Engineer: The target is a histidine kinase from Pseudomonadota, possibly just one domain: MNSMHSEVIEQASEAVLFADANEIIKIWNKKAELVFGYTSEEAIGRPLAIIIPDRFLSRHQDGYKGVMKTGVTAYDDEVLSVPAKRNDGSTISIEFSVSIIREKGEILGVLAIIRDTTGKWHKTKKT

The starting binder is an antibody Fv: VH: QVQLVQSGAEVKKPGASVKVSCETSGYDFDYDRTSWVRQAPGHGLEWMGWISFWSGKTNYAQKLQGRVTMTTDTSTSTAYMELRSLRSDDTAVYYCARWHIMTPNVRYWGQGTLVTVSS VL: DIQMTQSPSSVSASVGDRVTITCRASQGIEKKVAWFQHKPGKAPKLLIYAANFLESGVPSRFSGSGSGTDFTLTISSLQPEDFATYYCQQYLSRLMTFGQGTRLEIK

The predicted pose of the binder on its target:
């Protein structure tokens, strides 16, 4: 009954995305559509770069390759906070956690669980 | 391409405060954390804490809790470390170092700032 | 906190020697270990990350190994510029603690 697993991901209360070892989006749930503005049809098959502000692309891509090479992150027990971009080019603040997904020892990619924190970020940004 | 430039050496009396700055150029700092590390004469490297540049979230070494404050200024790409109630055993070279949340290591270091605490 | 214990505290060796420095974590830390070289008057320099991956620009005579609690830095053929203090650092914990250091003296 694989349809239940698909519905659980689709209807999760947080944004869920998965990008493969080449940074290509393979999973993009309903909440991810709301947070980033892309439908799943628009996002799946696209590079993760579509949600990363241009000024950070190079270092992010280098870091992603490093994680695929080593299987090691400095952040897998931590909620992280960064800027991201929406389909309309606007900047949002997100909090997220990541998991490296493996099958039979092979790294398949990175799963991210994401919450839009733009309102929270503006309230805490005083100086 | 990434450079971390720290403020100059300081001489302080016991009980005073010091604020060391660390300015970053070459540009990708919003995905970074800044760590502060010090080395007292005759001692090893001591991690003091880190600050997340984007969120301002901090994590301080237990022994410094209550005496240290780390802040950032996004308009100048600068991180700050303030150490209060200085004691003679706070005499050290203070380093800032940066790491990107996607990499598991600290690659970029400032040049160090000597802080001397003496009567 | 995760404690990192280095051994030995100092090493005296000749140019060309093989030098091994060990680091033990107080709990399992997977491969979340970095090794740093620190020379007086200079900033620390990253040598090895993720236990066994060589940082770009670091000579191949440096290597790292280990997983879990026991980690090793090896210099296969010591050079005069390798005189320094070496530190392991764990980054599983958000505290990112250093070992106490190993001073490598030439001679």
């Amino acid at each position: 009954m694989n349809s239940m697993h698909s519905e659980v991901i689709e209807q999760a209360s947080e944004a869920v995305l998965f990008a493969d070892a080449n940074e290509i989006i393979k999973i993009w749930n309903k909440k991810a559509e709301l947070v980033f503005g892309y439908t799943s049809e628009e996002a799946i098959g696209r590079p993760l770069a579509i949600i990363i502000p241009d000024r950070f692309l190079s270092r992010h891509q280098d870091g992603y390759k490093g994680v695929m090479k080593t299987g090691v992150t400095a952040y897998d027990d931590e909620v992280l906070s960064v800027p991201a971009k929406r389909n309309d080019g606007s900047t949002i603040s997100i909090e997220f956690s990541v998991s490296i997904i493996r099958e039979k020892g092979e790294i398949l990619g990175v799963l991210a669980i994401i919450r839009d924190t733009t309102g929270k970020w503006h309230k805490t940004k005083k100086t | 391409q990434v450079q971390l430039v720290q403020s100059g050496a300081e001489v302080k009396k016991p009980g005073a405060s010091v604020k060391v700055s660390c300015e970053t150029s070459g540009y990708d700092f919003d995905y970074d954390r800044t760590s502060w590390v010090r080395q007292a004469p005759g001692h090893g490297l001591e991690w003091m804490g880190w600050i997340s540049f984007w969120s301002g979230k901090t994590n301080y070494a237990q022994k410094l809790q209550g005496r240290v404050t780390m802040t950032t200024d996004t308009s100048t790409s600068t991180a700050y470390m303030e150490l209060r109630s200085l004691r003679s055993d706070d005499t050290a070279v203070y380093y800032c170092a940066r790491w990107h949340i996607m990499t598991p290591n600290v690659r970029y270091w400032g040049q160090g700032t000597l802080v001397t605490v003496s009567s | 906190d995760i404690q990192m214990t280095q051994s030995p505290s100092s090493v005296s060796a000749s140019v060309g020697d093989r030098v091994t420095i060990t680091c033990r974590a107080s709990q399992g830390i997977e491969k979340k270990v970095a090794w740093f070289q620190h020379k007086p008057g200079k900033a620390p320099k990253l040598l090895i990350y993720a236990a066994n991956f060589l940082e770009s620009g670091v000579p191949s005579r440096f290597s790292g190994s280990g997983s879990g609690t026991d980690f090793t830095l090896t210099i296969s053929s010591l050079q005069p510029e390798d005189f320094a203090t070496y530190y392991c650092q764990q980054y599983l914990s958000r505290l990112m603690t250093f070992g106490q250091g190993t001073r490598l003296e030439i001679k």

Where do they meet?

Analyst: The site spans a helical stretch around Phe56 and Arg59, an acidic loop running through Ala74 and Glu78, and a strand from Leu80 to Pro83. Numbering is sequential along each chain. Antibody residues are labelled heavy or light, and the rest are the target's. All structures and binding effects here are computed and would need experimental confirmation.

Engineer: What are heavy Y31F and D32S, in CDR-H1, likely to do to binding?

Analyst: Likely diminish it. Phenylalanine keeps heavy Tyr31's packing on Phe56, Val82 and Pro83 and adds Pro53, but lacks the hydroxyl to hydrogen-bond with Pro83's backbone. Serine gives up heavy Asp32's salt bridge to Arg59. Either loss could matter.

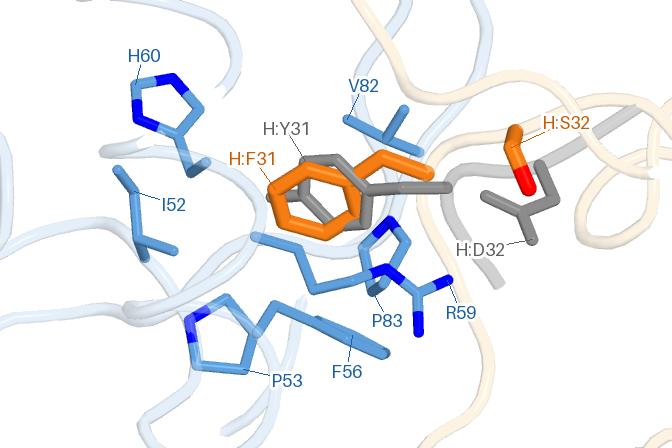
Heavy Y31F and D32S near Phe56, Arg59 and Pro83, with old side chains gray, new ones orange and target residues blue. Throughout, dashed lines are the polar contacts of just the one model drawn; the discussion ignores those that don't recur across predictions.

Engineer: Does light R94K, in CDR-L3, make this a weaker binder?

Analyst: No, predicted binding is essentially unchanged. Arginine rests against Glu78 and lysine finds no steady partner, so that contact seems dispensable.

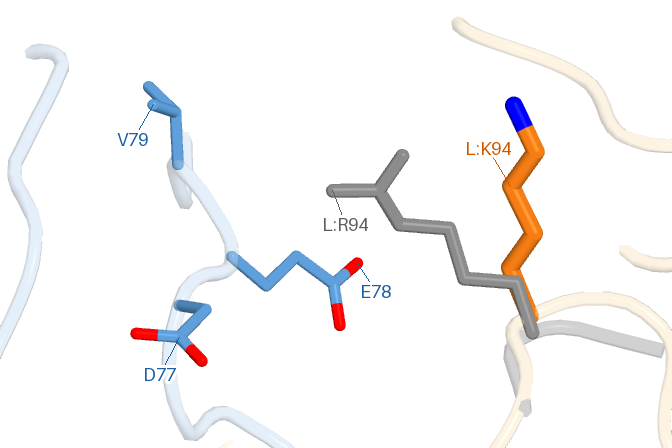
Light R94K beside Asp77, Glu78 and Val79.

Engineer: With heavy W54Y, in CDR-H2, does the binder become less sticky?

Analyst: No, about equally sticky in the prediction. Tyrosine covers the same Ser81, Val82, Pro83, Ser93 and Trp121 surface and still hydrogen-bonds to Ser93, while the backbone hydrogen bond moves from Trp121 to Lys125. Either polar aromatic appears to serve.

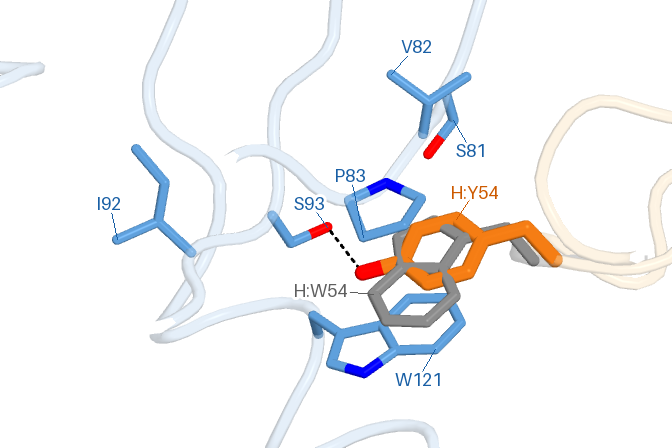
Heavy W54Y among Ser81, Pro83, Ser93 and Trp121.

Engineer: Will the target be bound less tightly after neighboring heavy S55R?

Analyst: No, the predicted grip is similar. Serine only grazes Ser81, whereas arginine pairs with Glu95 and lies against Trp121. Other contacts come and go, including the loss of heavy Trp54's backbone bond to Trp121, perhaps cancelling the gain.

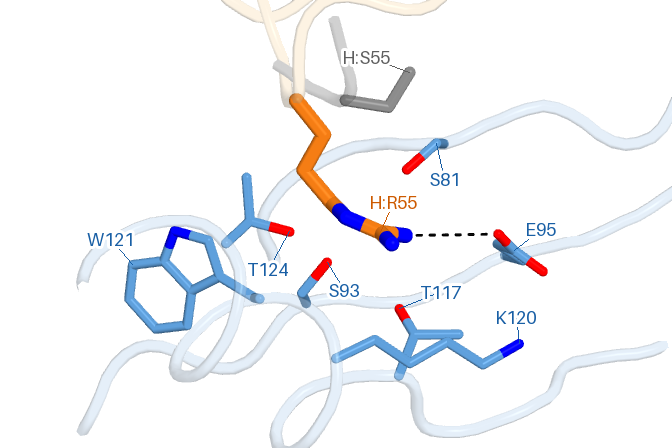
Heavy S55R near Ser81, Glu95 and Trp121.

Engineer: Do heavy D32T and light F53W, in CDR-L2, leave the target bound more firmly than the running best does?

Analyst: No, about as firmly, as modelled. Tryptophan covers Lys69 and Thr70 as phenylalanine does. Threonine drops the Arg59 salt bridge, suggesting it is not essential, although a new bridge from heavy Lys57 to Glu95 may compensate.

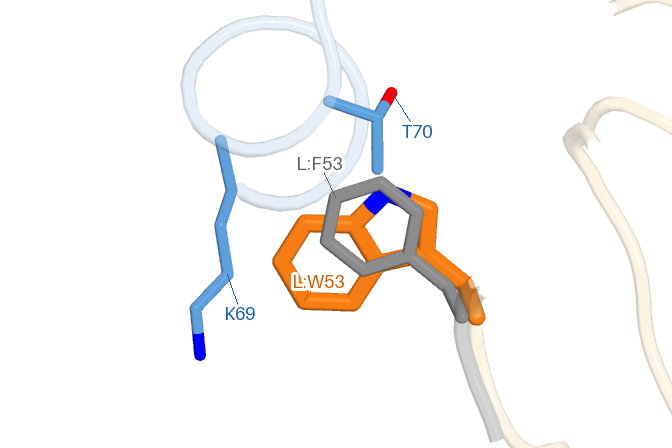
Light F53W against Lys69 and Thr70.

Engineer: If the binder carried heavy R33K, in CDR-H1, would binding get stronger?

Analyst: No, it would likely stay about the same. Both positive side chains form a salt bridge with Glu78.

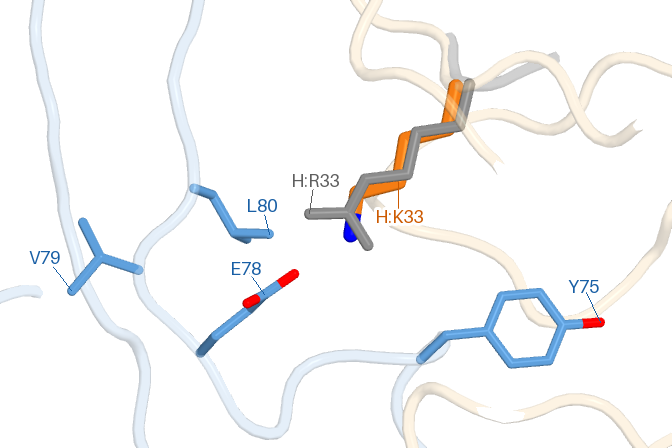
Heavy R33K beside Glu78 and Val79.

Engineer: What are heavy Y31F, D32S and W54K together likely to do?

Analyst: Likely diminish binding greatly. No reliable pose emerges, so the new contacts are unknown. The first two substitutions do less harm on their own, suggesting that a flexible, charged lysine cannot replace the broad ring lying across Pro83 and Trp121.

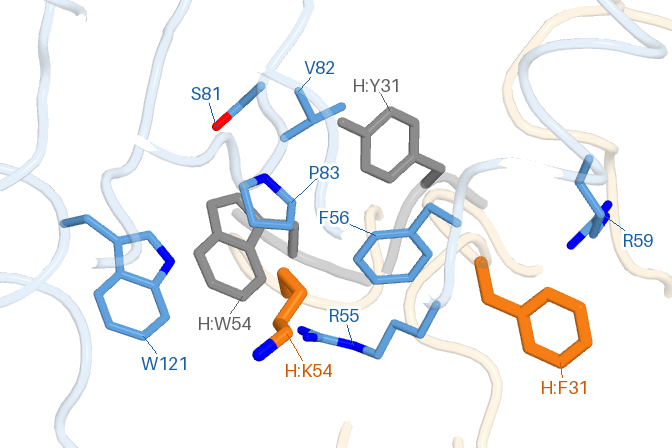
Heavy W54K and Y31F, laid onto the earlier design's pose, near Phe56, Pro83 and Trp121.

Engineer: Does light Y91F, in CDR-L3, weaken the binder?

Analyst: No, it is predicted to strengthen it. The ring's contact shifts from Ala74 to Val72, and shedding the hydroxyl plausibly suits these nonpolar neighbors. This variant becomes the running best.

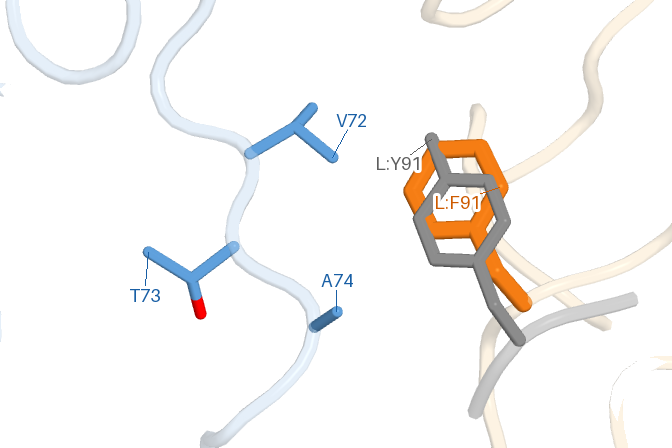
Light Y91F beside Val72, Thr73 and Ala74.

Engineer: With heavy P104R, in CDR-H3, plus light A50L, in CDR-L2, and light R94S, is the binder less sticky?

Analyst: Yes, far less sticky by prediction. Arginine keeps proline's Ala74 contact and adds a Glu78 salt bridge, leucine still meets Thr70 and Val72, and serine lets go of Glu78. Heavy Tyr31 loses its hydrogen bond, and light Phe91 leaves Val72. Added bulk or a loosened loop might displace them, but no single substitution can be blamed.

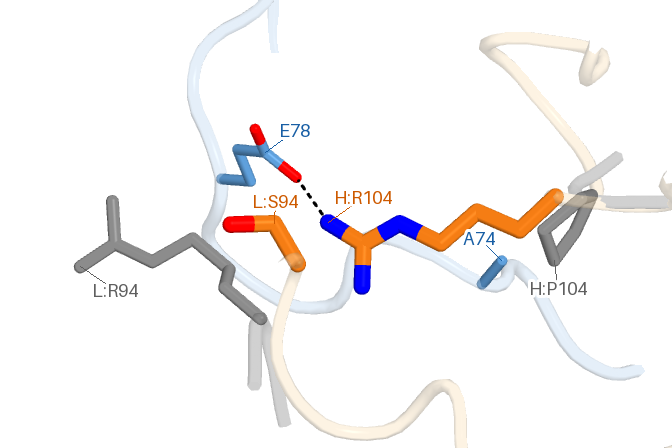
Heavy P104R and light R94S near Ala74 and Glu78.

Engineer: Will the target be bound less tightly after heavy S52E, in CDR-H2?

Analyst: No, more tightly, the prediction says. Serine has no steady contact, but the longer glutamate reaches Ser81. Heavy Trp54 and Lys57 gain hydrogen bonds to the backbone of Val82 and Val79, so the loop probably sits better along the strand. This is the new running best.

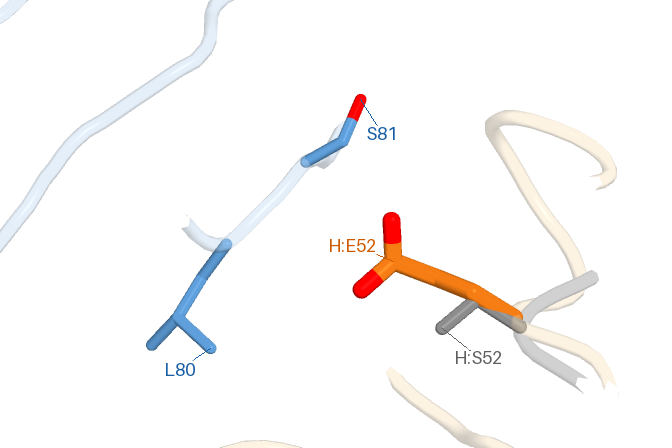
Heavy S52E beside Leu80 and Ser81.

Engineer: Do light A50Y and R94Y leave the target bound more firmly?

Analyst: No, less firmly, as computed. The tyrosines keep the same partners, Thr70 and Val72 for the first and Glu78 for the second, but the Glu78 salt bridge disappears. So does heavy Met102's backbone bond to Ala74. Lost charge or crowding could be responsible.

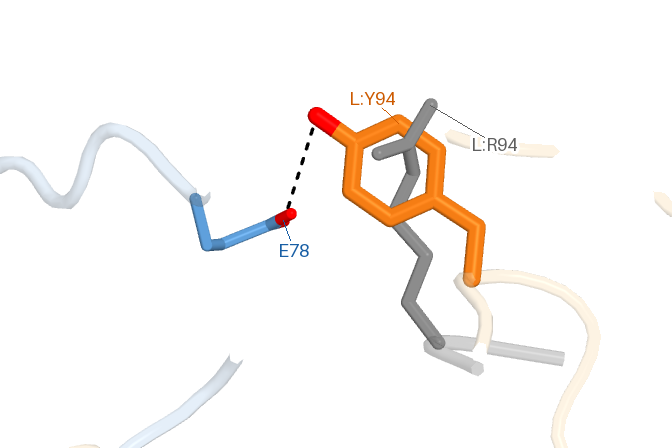
Light R94Y beside Glu78.

Engineer: If the binder carried heavy Y27G and D30F, in CDR-H1, would binding get stronger?

Analyst: Yes, it is expected to, and both carry forward. Glycine removes only a glancing contact with Arg59. Phenylalanine forfeits aspartate's Arg55 salt bridge but still meets Phe56 and Pro83, hydrophobic partners that may prefer a ring. The two contributions cannot be separated.

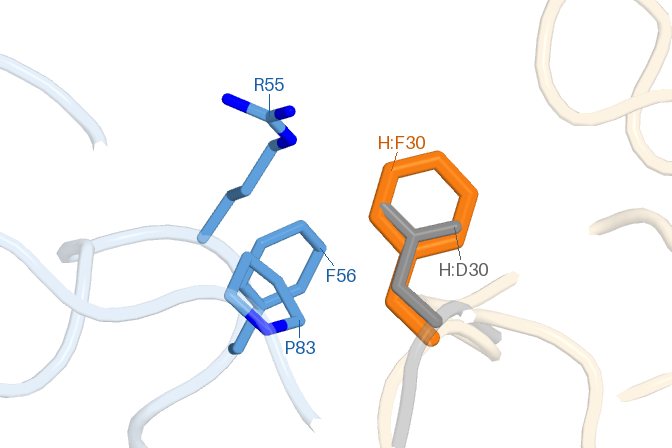
Heavy D30F near Arg55, Phe56 and Pro83.

Engineer: What's light F53S likely to do?

Analyst: Likely nothing much. The ring's packing on Lys69 and Thr70 shrinks to a brush with Thr70, so this edge seems to contribute little.

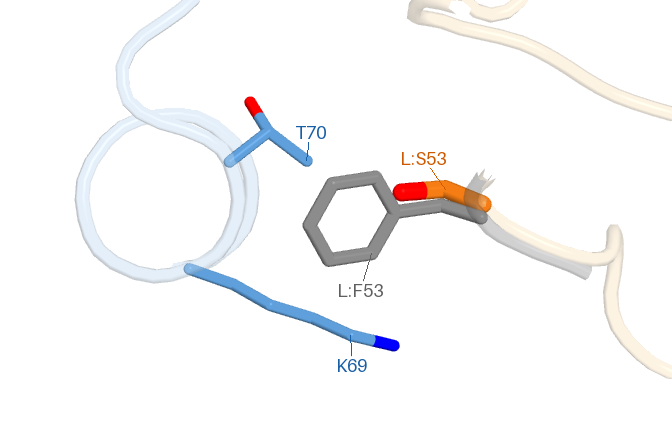
Light F53S beside Lys69 and Thr70.

Engineer: Do heavy R98N, in CDR-H3, and light S93R and R94F, in CDR-L3, make a weaker binder?

Analyst: No, a stronger one by prediction, and all three join the running best. Asparagine removes a positive charge near Arg59, probably easing repulsion. The two light positions, previously just skimming the target, now both bond backbone to backbone with Ala74. Light Arg93 pairs with Asp77, and light Phe94 settles against Ala74, Tyr75 and Leu80.

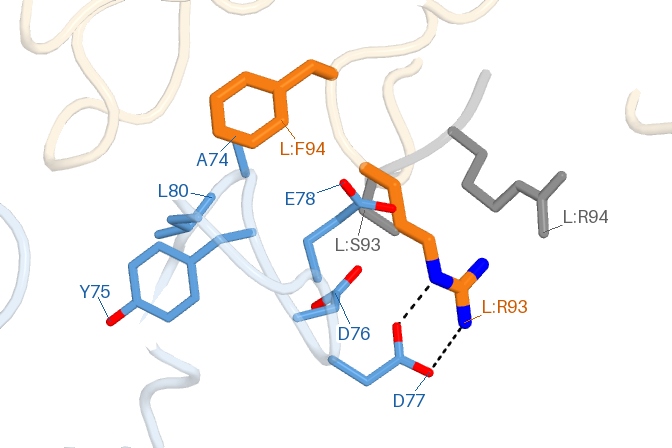
Light S93R and R94F near Ala74, Tyr75, Asp77 and Leu80.

Engineer: With light R93S restoring the serine, is the binder less sticky?

Analyst: No, about equally sticky in the model. Serine keeps the Ala74 backbone bond and trades the Asp77 salt bridge for hydrogen bonds to Asp76. The previous gain therefore probably owes more to heavy Asn98, light Phe94 or both.

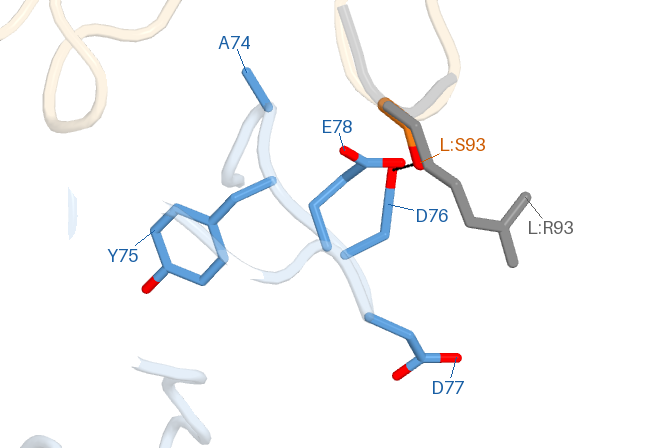
Light R93S near Ala74, Asp76 and Asp77.

Engineer: Will the target be bound less tightly after heavy Y31L, S55P and P104Q?

Analyst: Yes, much less tightly, as predicted. Leucine keeps Phe56 and Pro83 but loses His60, Val82 and tyrosine's hydrogen bond. The new proline meets Ser81 and glutamine reaches Ala74, yet moving prolines may reshape both loops. The damage cannot be assigned to one substitution.

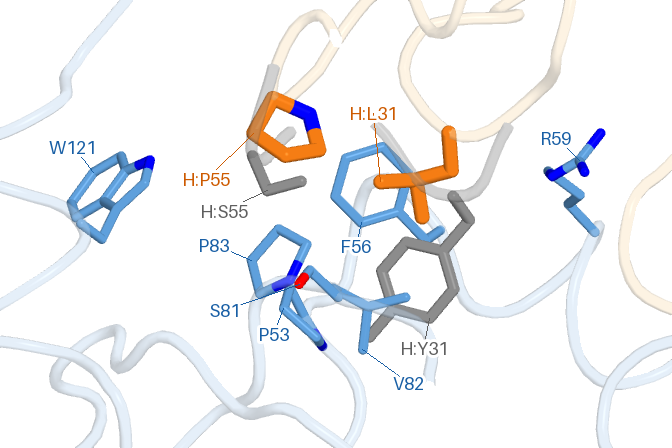
Heavy Y31L and S55P near Phe56, Ser81, Val82 and Pro83.

Engineer: Does light Y49S, in the framework, leave the target bound more firmly?

Analyst: No, about as firmly in the prediction. Tyrosine only brushes Lys69 and Thr70 here, so little seems lost when serine falls out of reach.

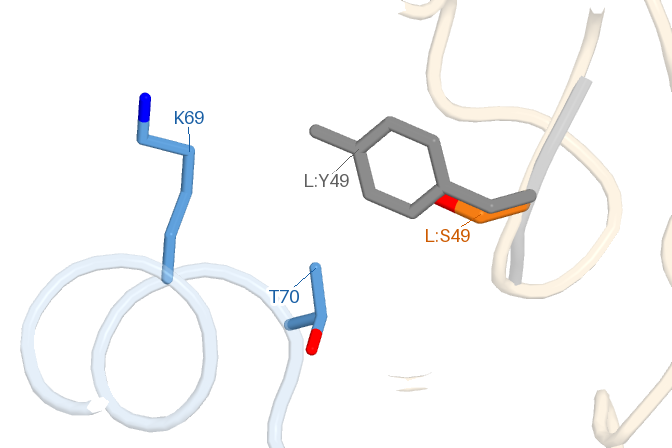
Light Y49S near Lys69 and Thr70.

Engineer: Which design comes out best overall?

Analyst: The one carrying heavy Y27G, D30F, S52E and R98N with light Y91F, S93R and R94F. It has a confident modelled interface and is predicted to bind far better than the start: VH: QVQLVQSGAEVKKPGASVKVSCETSGGDFFYDRTSWVRQAPGHGLEWMGWIEFWSGKTNYAQKLQGRVTMTTDTSTSTAYMELRSLRSDDTAVYYCANWHIMTPNVRYWGQGTLVTVSS VL: DIQMTQSPSSVSASVGDRVTITCRASQGIEKKVAWFQHKPGKAPKLLIYAANFLESGVPSRFSGSGSGTDFTLTISSLQPEDFATYYCQQFLRFLMTFGQGTRLEIK

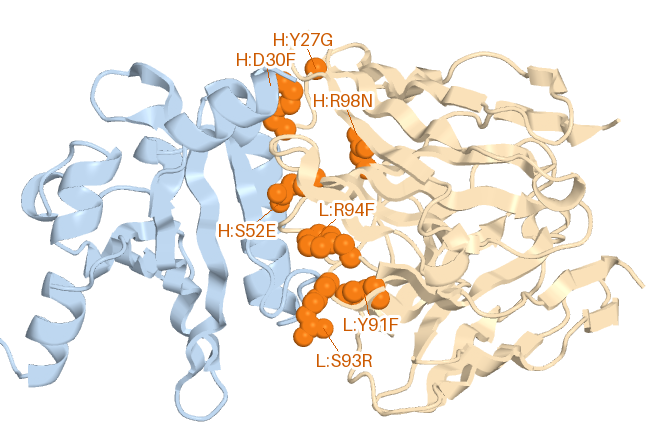
The final complex, with the target pale blue, the binder pale orange and side chains that differ from the start as orange spheres.

Engineer: So what does this target want from a binder?

Analyst: The predictions favor aromatic cover around Phe56, Val82 and Pro83: phenylalanine at heavy 30, tyrosine with its hydroxyl at heavy 31, and tryptophan or tyrosine at heavy 54. They favor glutamate at heavy 52 along the strand, and phenylalanines at light 91 and 94 around Ala74, though heavy 30 and light 94 improve only alongside other substitutions.

Heavy Ile101 and Met102, never varied, supply hydrophobic contact with the strands and helix. Either arginine or lysine at heavy 33 serves Glu78, and a neutral heavy 98 seems to suit Arg59. Light 49, 53 and 93 tolerate serine.

The predictions argue against lysine at heavy 54. Less certainly, since these occur only in combinations, they discourage replacing heavy Tyr31 or Pro104 and enlarging light Ala50. An extra salt bridge alone is no assurance of tighter predicted binding.